# Tuning a minibinder against a stress-responsive A/B barrel domain

The target is a Stress responsive A/B Barrel Domain protein from Pacificibacter: MIIHSVYCAIRAETEQKKIDAVFAKLEKLVTVCDGLLSFQTGPNIDLEHKSQKFTHGFVMKFDSQSALEAYAVHPDHIAAGGDLVAICEGGGDGIMVFDLAV

The starting design is a 92-residue minibinder: SKKLKELGEELVRKAGAPLSVIRKILREIEEEVKKEYKGKVLWIPLALATDGKWVANVVFKKGDDIINVTVVVDTAKELVEELEKILEEVEQ

A model of the two together, with the target as the first chain:
């Protein structure tokens, strides 16, 4: 099982409804991508003040590395990823990804 | 550019190669576009999907706007052609 964790530096002026729309598009990928088991997101409470610029994030679970690899090249994921990058500070530099094999 | 044209031609010639070879060429195209269009192109994932479709996504600045374009095509040649069209728009 792979835990795909994504953290993003969304620009401060971005309207909340725009942020919600992008995350809803990402969540819909659960119904589209085989082996994508779950999508979770929530407020970054940043208790220890260590998030740096990364204000938002989400976690996806995949049943296998092959499922993650198919997701990575899936057109719907690629399009949603572009929407996310478009609202991030620094483009692709505003995204940090951890892929943990568990 | 001359380097990008050479990489596009290489992708077309090697479209039937093993996936590792294709991915390497795609990454080289991505890096050359980022270098040549620094400050304009923010994101350019290129992929060969598991169903055999070629995917290009370009996120770029145009004035005060940020534009996200995704194309899905059947061949490496079509991918190169669509990418060229998108990059012409980046320059406008």
């Amino acid at each position: 099982m792979i835990i795909h964790s994504v953290y993003c530096a969304i620009r401060a002026e971005t309207e909340q409804k725009k942020i919600d729309a992008v995350f809803a598009k990402l969540e819909k990928l659960v119904t589209v991508c085989d082996g994508l088991l779950s999508f979770q997101t929530g407020p970054n409470i940043d208790l220890e003040h260590k998030s740096q610029k990364f204000t938002h994030g989400f976690v996806m679970k995949f049943d296998s590395q092959s499922a993650l690899e198919a997701y990575a090249v899936h057109p719907d994921h690629i399009a949603a990823g572009g929407d996310l990058v478009a609202i991030c500070e620094g483009g692709g530099d505003g995204i940090m990804v951890f892929d943990l094999a568990v | 550019s001359k380097k990008l044209k050479e990489l596009g031609e290489e992708l077309v010639r090697k479209a039937g190669a093993p996936l590792s070879v294709i991915r390497k060429i795609l990454r080289e195209i991505e890096e050359e576009v980022k270098k040549e269009y620094k400050g304009k192109v923010l994101w350019i994932p290129l992929a060969l999907a598991t169903d055999g479709k070629w995917v290009a996504n370009v996120v770029f600045k145009k004035g005060d706007d940020i534009i996200n374009v995704t194309v899905v095509v059947d061949t490496a040649k079509e991918l190169v052609e669509e990418l060229e069209k998108i990059l012409e728009e980046v320059e406008q």

The site is a largely helical stretch of the target, from Ala70 to Gly92. Its surface is mostly small or nonpolar residues, including Val73, Pro75, Ile78, Gly82 and Ala86, with charged Asp83 among them and Arg11 on a nearby loop. The binder lays three β-strands across it.

All structures and binding effects here are computed by a model, not measured. Each variant is compared with the parent sequence, meaning the best design so far.

## Variant 1: A47K, A49R, N57D, I66Q

In the binder, Ala47 and Ala49 rest on target Val73, Asn57 meets target Ile78, and Ile66 covers target Ala86. Replacing all four sharply decreases predicted affinity. No reliable complex emerges, perhaps because charged and polar groups now face nonpolar surface.

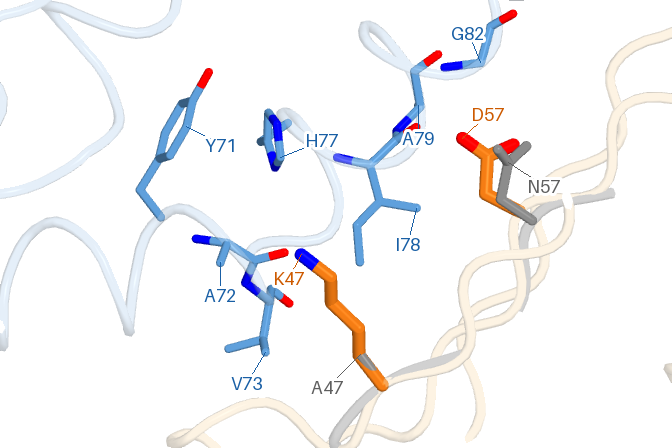
A47K and N57D overlaid on the parent pose near Val73 and Ile78, with old side chains gray, new ones orange and target residues blue. In every panel, a dashed line is a polar contact in that particular model; the text goes by what most predictions agree on, which may be fewer bonds.

## Variant 2: I66D

Here the binder's Ile66, the third-strand partner of target Ala86, changes alone. The substitution is predicted to weaken binding. Asp66 still touches Ala86 and forms a salt bridge with target Arg11, while binder Val59 picks up target Val85. The ion pair probably fails to repay the loss of a hydrophobic side chain.

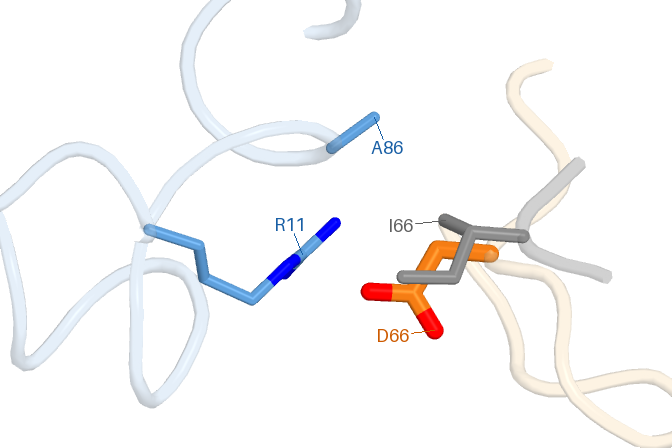
I66D with target Arg11 and Ala86.

## Variant 3: A49S

This substitution adds a hydroxyl to binder Ala49, which sits against target Val73. Predicted affinity increases, and the variant becomes the parent sequence. Ser49 contacts target Pro75 instead. No new hydrogen bond appears, so a better local fit is a plausible explanation.

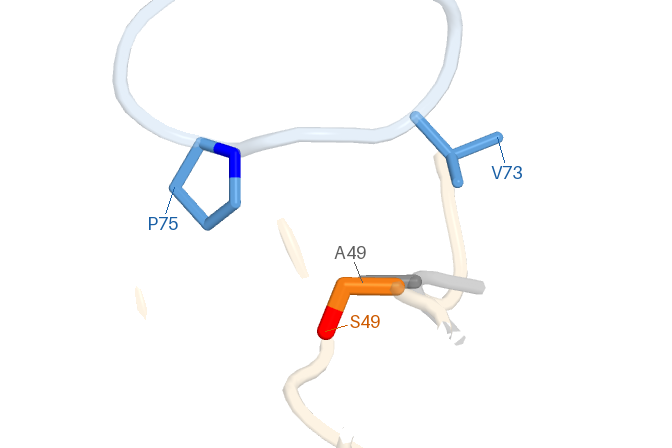
A49S with target Val73 and Pro75.

## Variant 4: A47V, L48M, V59A

Binder Ala47 touches target Val73, Leu48 grazes it, and Val59 spans target Gly82 and Ala86. The combination is strongly disfavored by the calculation, which finds no dependable pose. Added bulk at 47 or lost bulk at 59 could each spoil the fit.

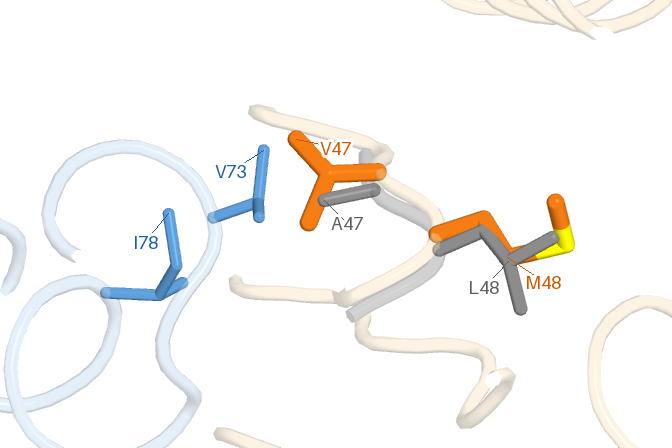
A47V and L48M near target Val73 and Ile78.

## Variant 5: K38P

Lys38 lies in a binder loop without lasting target contact. Proline there is predicted to be neutral, so the parent sequence stays. Pro38 is also off the interface, and the loop apparently tolerates its rigidity.

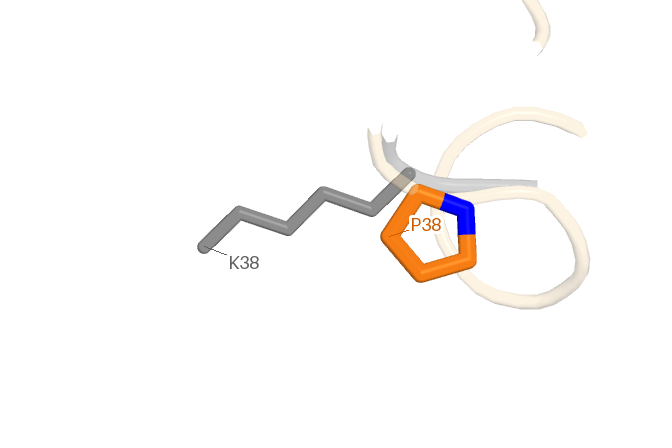
K38P, with no target residue close enough to draw.

## Variant 6: T50A, N57L, I66Y

Binder Thr50, Asn57 and Ile66 contact target Ala70, Ile78 and Ala86, respectively. This variant is expected to be a much weaker binder, and its placement is uncertain. Leucine and tyrosine may be too bulky here, though no substitution can be singled out.

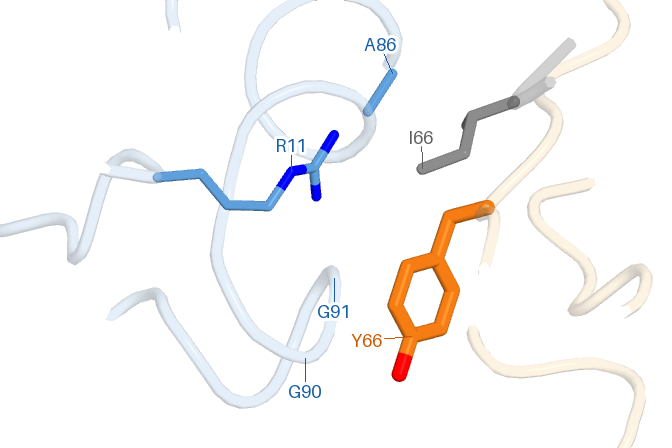
I66Y near target Arg11, Ala86 and Gly91.

## Variant 7: N68L

In the parent sequence, binder Asn68 lies over target Gly82 and hydrogen-bonds to target Asp83. Leucine is predicted to be highly deleterious, leaving no credible pose. It is similar in size to asparagine but has no side-chain hydrogen bond donor, suggesting that the amide anchors the interface.

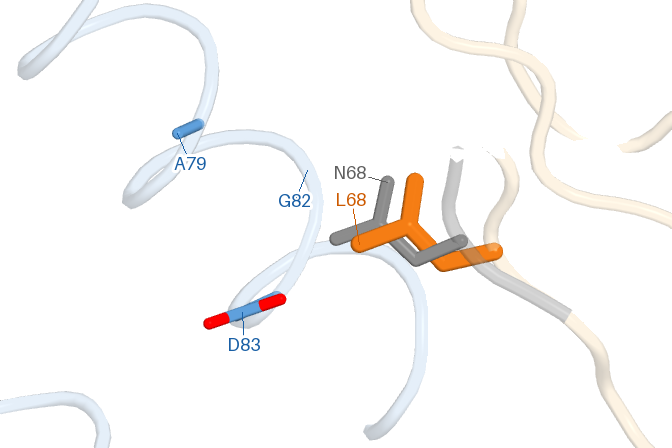
N68L with target Ala79, Gly82 and Asp83.

## Variant 8: A47I, L48V, N57A, I66L

The binder's Ala47 and, marginally, Leu48 meet target Val73; Asn57 meets target Ile78, and Ile66 target Ala86. Predicted affinity decreases steeply.

Ile47 now reaches both Val73 and Ile78, Val48 and Ala57 only skim their partners, and Leu66 keeps Ala86. Binder Trp43 trades target Gly92 for Gly81 and Gly82, Val59 gains target Val85, and Thr50 loses target Ala70. These distant changes suggest that the whole sheet has shifted, possibly pushed by Ile47.

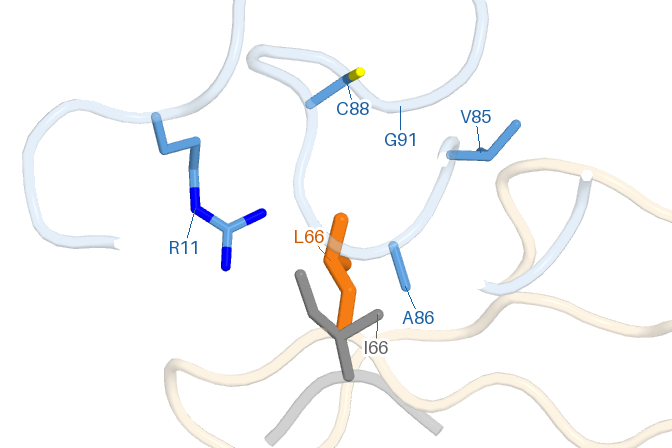
I66L near target Arg11, Val85 and Ala86.

## Variant 9: A17S, L26F, I44V, P45E

Binder Ala17, Leu26 and Ile44 have no stable target contacts, while Pro45 brushes target Ile78. Together the substitutions are favored by the calculation, and all are carried forward.

Glu45 rests against Ile78, while the other three stay off the interface. Binder Val59 gains target Val85, and Asn68 recovers the starting design's hydrogen bond to the backbone of target Ala79. Removing a proline may regularize the strand, but that change is not tested alone.

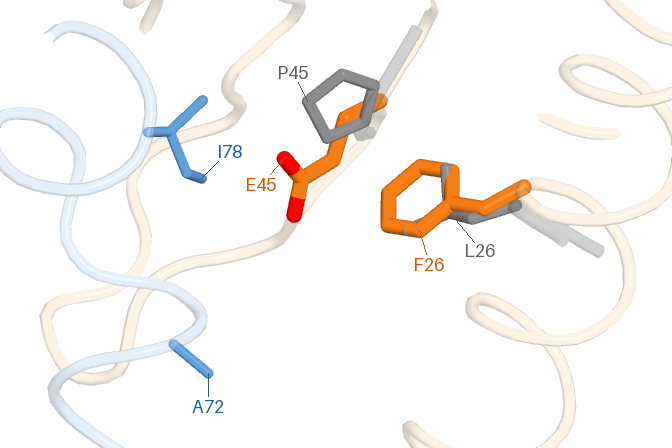
P45E and L26F, with target Ala72 and Ile78.

## Variant 10: W43M, T50F, I66E, N68R

Binder Trp43 covers target Val85 and Gly92, Thr50 and Ile66 touch target Ala70 and Ala86, and Asn68 bonds to target Ala79 and Asp83. Changing all four is predicted to weaken binding greatly, with no trustworthy complex. Arginine could in principle pair with Asp83, but may be too long for this spot.

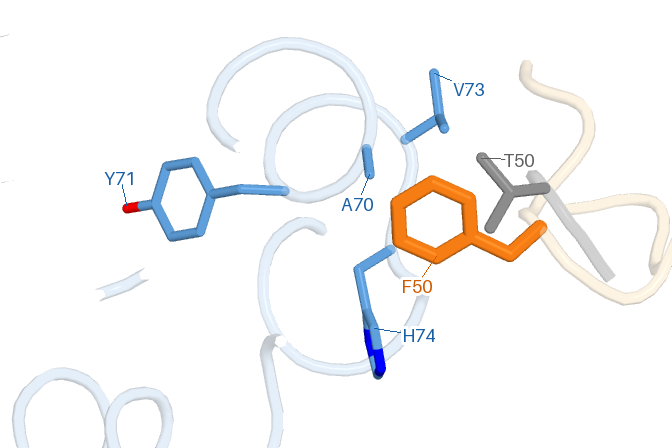
T50F overlaid on the parent pose near target Ala70 and Val73.

## Variant 11: G16N, S17A, T50V, K85E

Among binder Gly16, Ser17, Thr50 and Lys85, only Thr50 has a steady target partner, Ala70. Predicted affinity is essentially unchanged, and the parent sequence is kept. Val50 preserves the contact, suggesting that threonine's shape matters more than its hydroxyl.

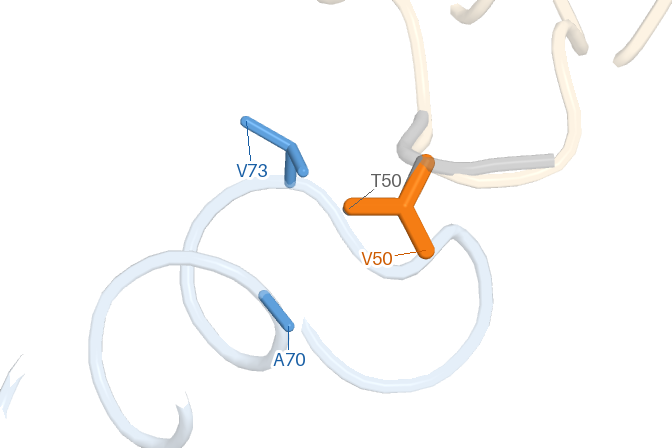
T50V with target Ala70 and Val73.

## Variant 12: E45D, A47Q, L48I

On the binder's first strand, Glu45 leans on target Ile78, Ala47 touches target Val73, and Leu48 skims Val73. The variant is expected to be a weaker binder. Asp45 scarcely reaches Ile78, Gln47 spans Val73 and Ile78, and Ile48 remains peripheral. Shortening 45 or burying an amide at 47 could explain the cost.

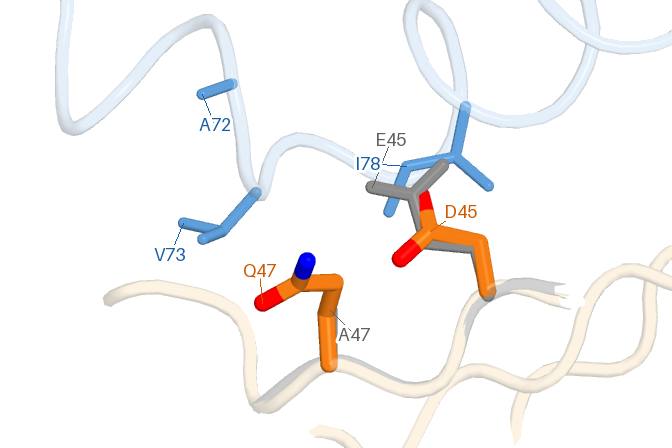
A47Q and E45D near target Val73 and Ile78.

## Variant 13: L42F, E45N, A47P, L48M

Binder Leu42 and Leu48 lightly touch target Gly92 and Val73, flanking Glu45 on target Ile78 and Ala47 on Val73. This set is predicted to be severely deleterious, and no pose is well defined. Proline lacks a backbone NH, so Pro47 may disrupt the strand.

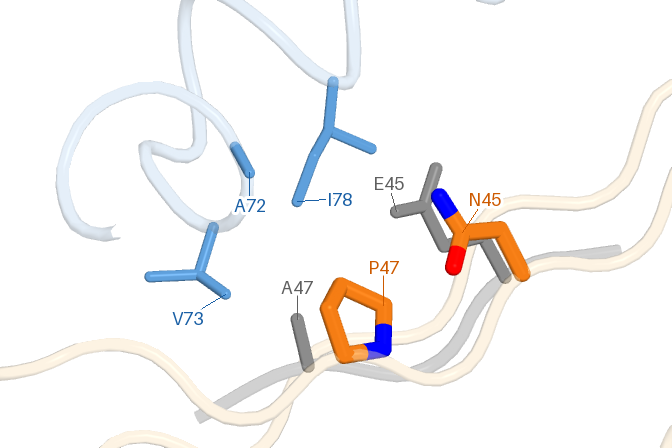
A47P and E45N near target Val73 and Ile78.

## Variant 14: L42F, A47K, L48F

Binder Leu42, grazing target Gly92, changes along with Ala47 and Leu48 beside target Val73. The calculation strongly disfavors the result. Phe42 has no steady contact, Phe48 remains marginal, and Lys47 stretches across Val73 and target Ile78. Binder Glu45 loses Ile78, perhaps displaced by the lysine.

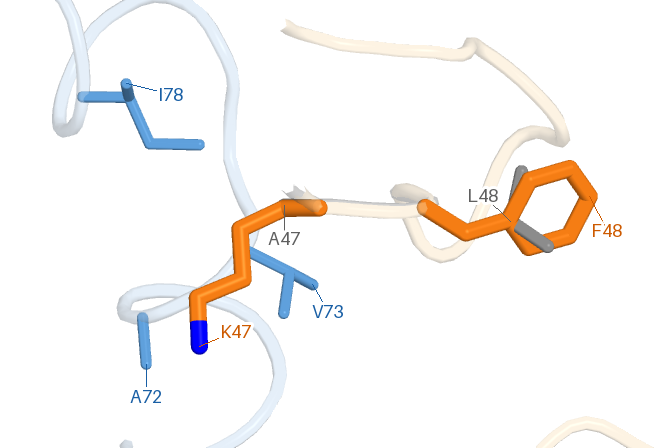
A47K and L48F near target Val73 and Ile78.

## Variant 15: E45I, N68H, V72L

Binder Glu45 contacts target Ile78, Asn68 bonds to target Ala79 and Asp83, and Val72 meets target Pro75. Predicted affinity falls substantially, without a convincing docked structure. Histidine can form hydrogen bonds, but its ring may not reproduce asparagine's geometry; the other substitutions could also contribute.

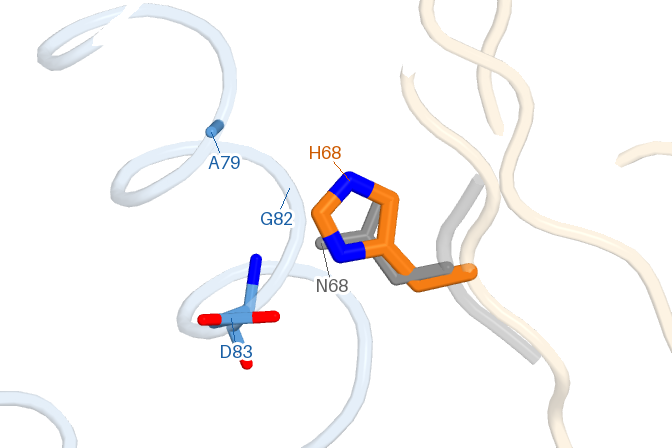
N68H with target Ala79, Gly82 and Asp83.

## Variant 16: W43Y, L48A, N57D

The binder's Trp43 lies across target Val85 and Gly92, Leu48 grazes target Val73, and Asn57 touches target Ile78. A far weaker binder is expected, and the model cannot place it reliably. Tyrosine offers less surface than tryptophan, and Asp57 would put a charge beside Ile78; either might be costly.

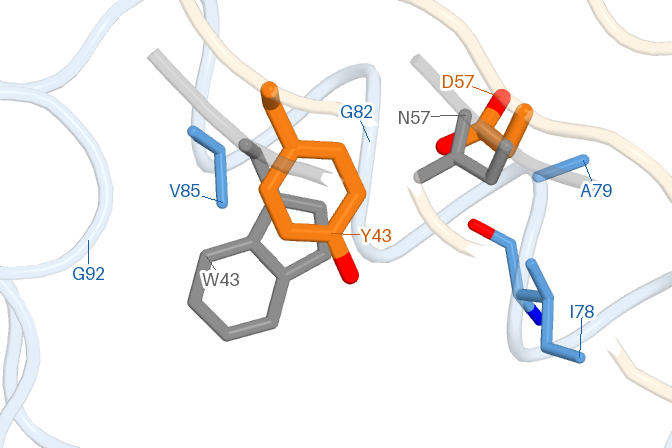
W43Y and N57D near target Ile78, Val85 and Gly92.

## Variant 17: K3S, N57G, D65E

Binder Lys3 and Asp65 make no persistent target contact, whereas Asn57 sits against target Ile78. The trio is predicted to strengthen binding and becomes the parent sequence.

Gly57 only brushes Ile78, and Ser3 and Glu65 remain off the interface, so added contacts do not explain the gain. Removing a polar side chain might let the sheet settle closer, although glycine's effect is not isolated.

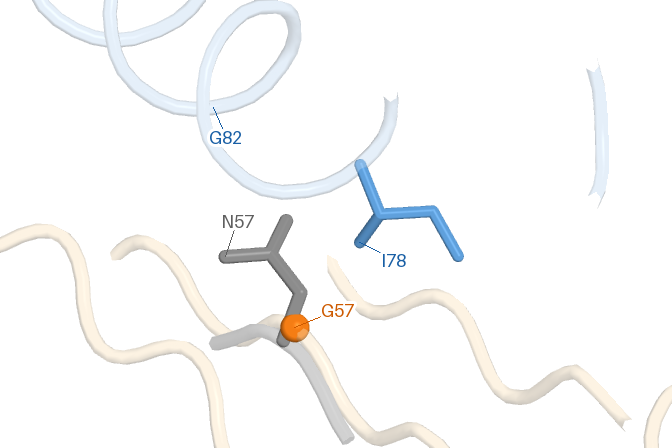
N57G with target Ile78 and Gly82.

## Variant 18: E45D, V55N, N68F

Binder Glu45 touches target Ile78, Val55 bridges target Pro75 and Ile78, and Asn68 bonds to target Ala79 and Asp83. These substitutions are heavily disfavored by the calculation, and the pose is unresolved. Phenylalanine cannot supply the amide's hydrogen bonds, while Asn55 probably suits its nonpolar neighbors poorly.

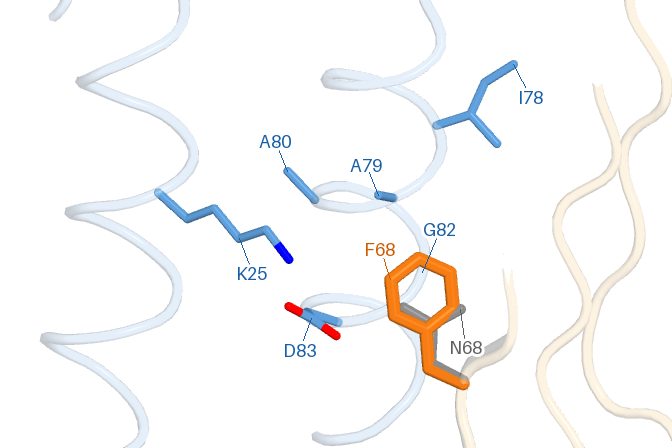
N68F overlaid on the parent pose near target Ala79, Gly82 and Asp83.

## The final design

Variant 17 is the overall best, with a confidently modelled interface and much higher predicted affinity than the start. It carries K3S, A17S, L26F, I44V, P45E, A49S, N57G and D65E.

Its sequence is: SKSLKELGEELVRKAGSPLSVIRKIFREIEEEVKKEYKGKVLWVELALSTDGKWVAGVVFKKGDEIINVTVVVDTAKELVEELEKILEEVEQ

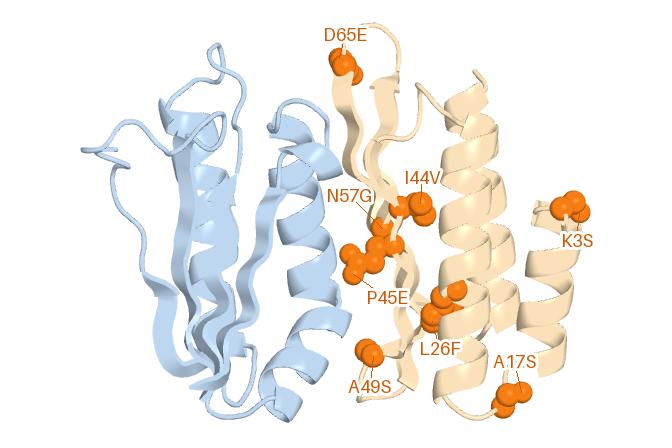
The final complex, with the target pale blue, the binder pale orange and side chains that differ from the start as orange spheres.

## What this target wants

The predictions favor a close-fitting, mostly nonpolar sheet with a polar anchor at binder Asn68, which bonds to target Asp83 and the Ala79 backbone. Every variant replacing it fares far worse, including leucine alone.

Around that anchor, the favored binder keeps Trp43 over target Val85 and Gly92, Val59 over target Gly82, Val85 and Ala86, and Ile66 on Ala86. Binder Val55 and Val72 meet target Pro75, and Thr70 meets target Ala79. Of these, only Ile66 is changed alone, and Thr70 is untested.

Near target Val73, Pro75 and Ile78, the predictions favor small binder residues: Ala47, Ser49 and, as part of a combination, Gly57. Glu45 reaches Ile78 where aspartate scarcely does, and either threonine or valine suits position 50.

The calculations argue against enlarging binder position 47 or placing aspartate at 57, though both lessons come from combined substitutions. They also disfavor trading Ile66 for aspartate, even with a salt bridge to target Arg11. On this surface, an extra contact does not guarantee better predicted binding.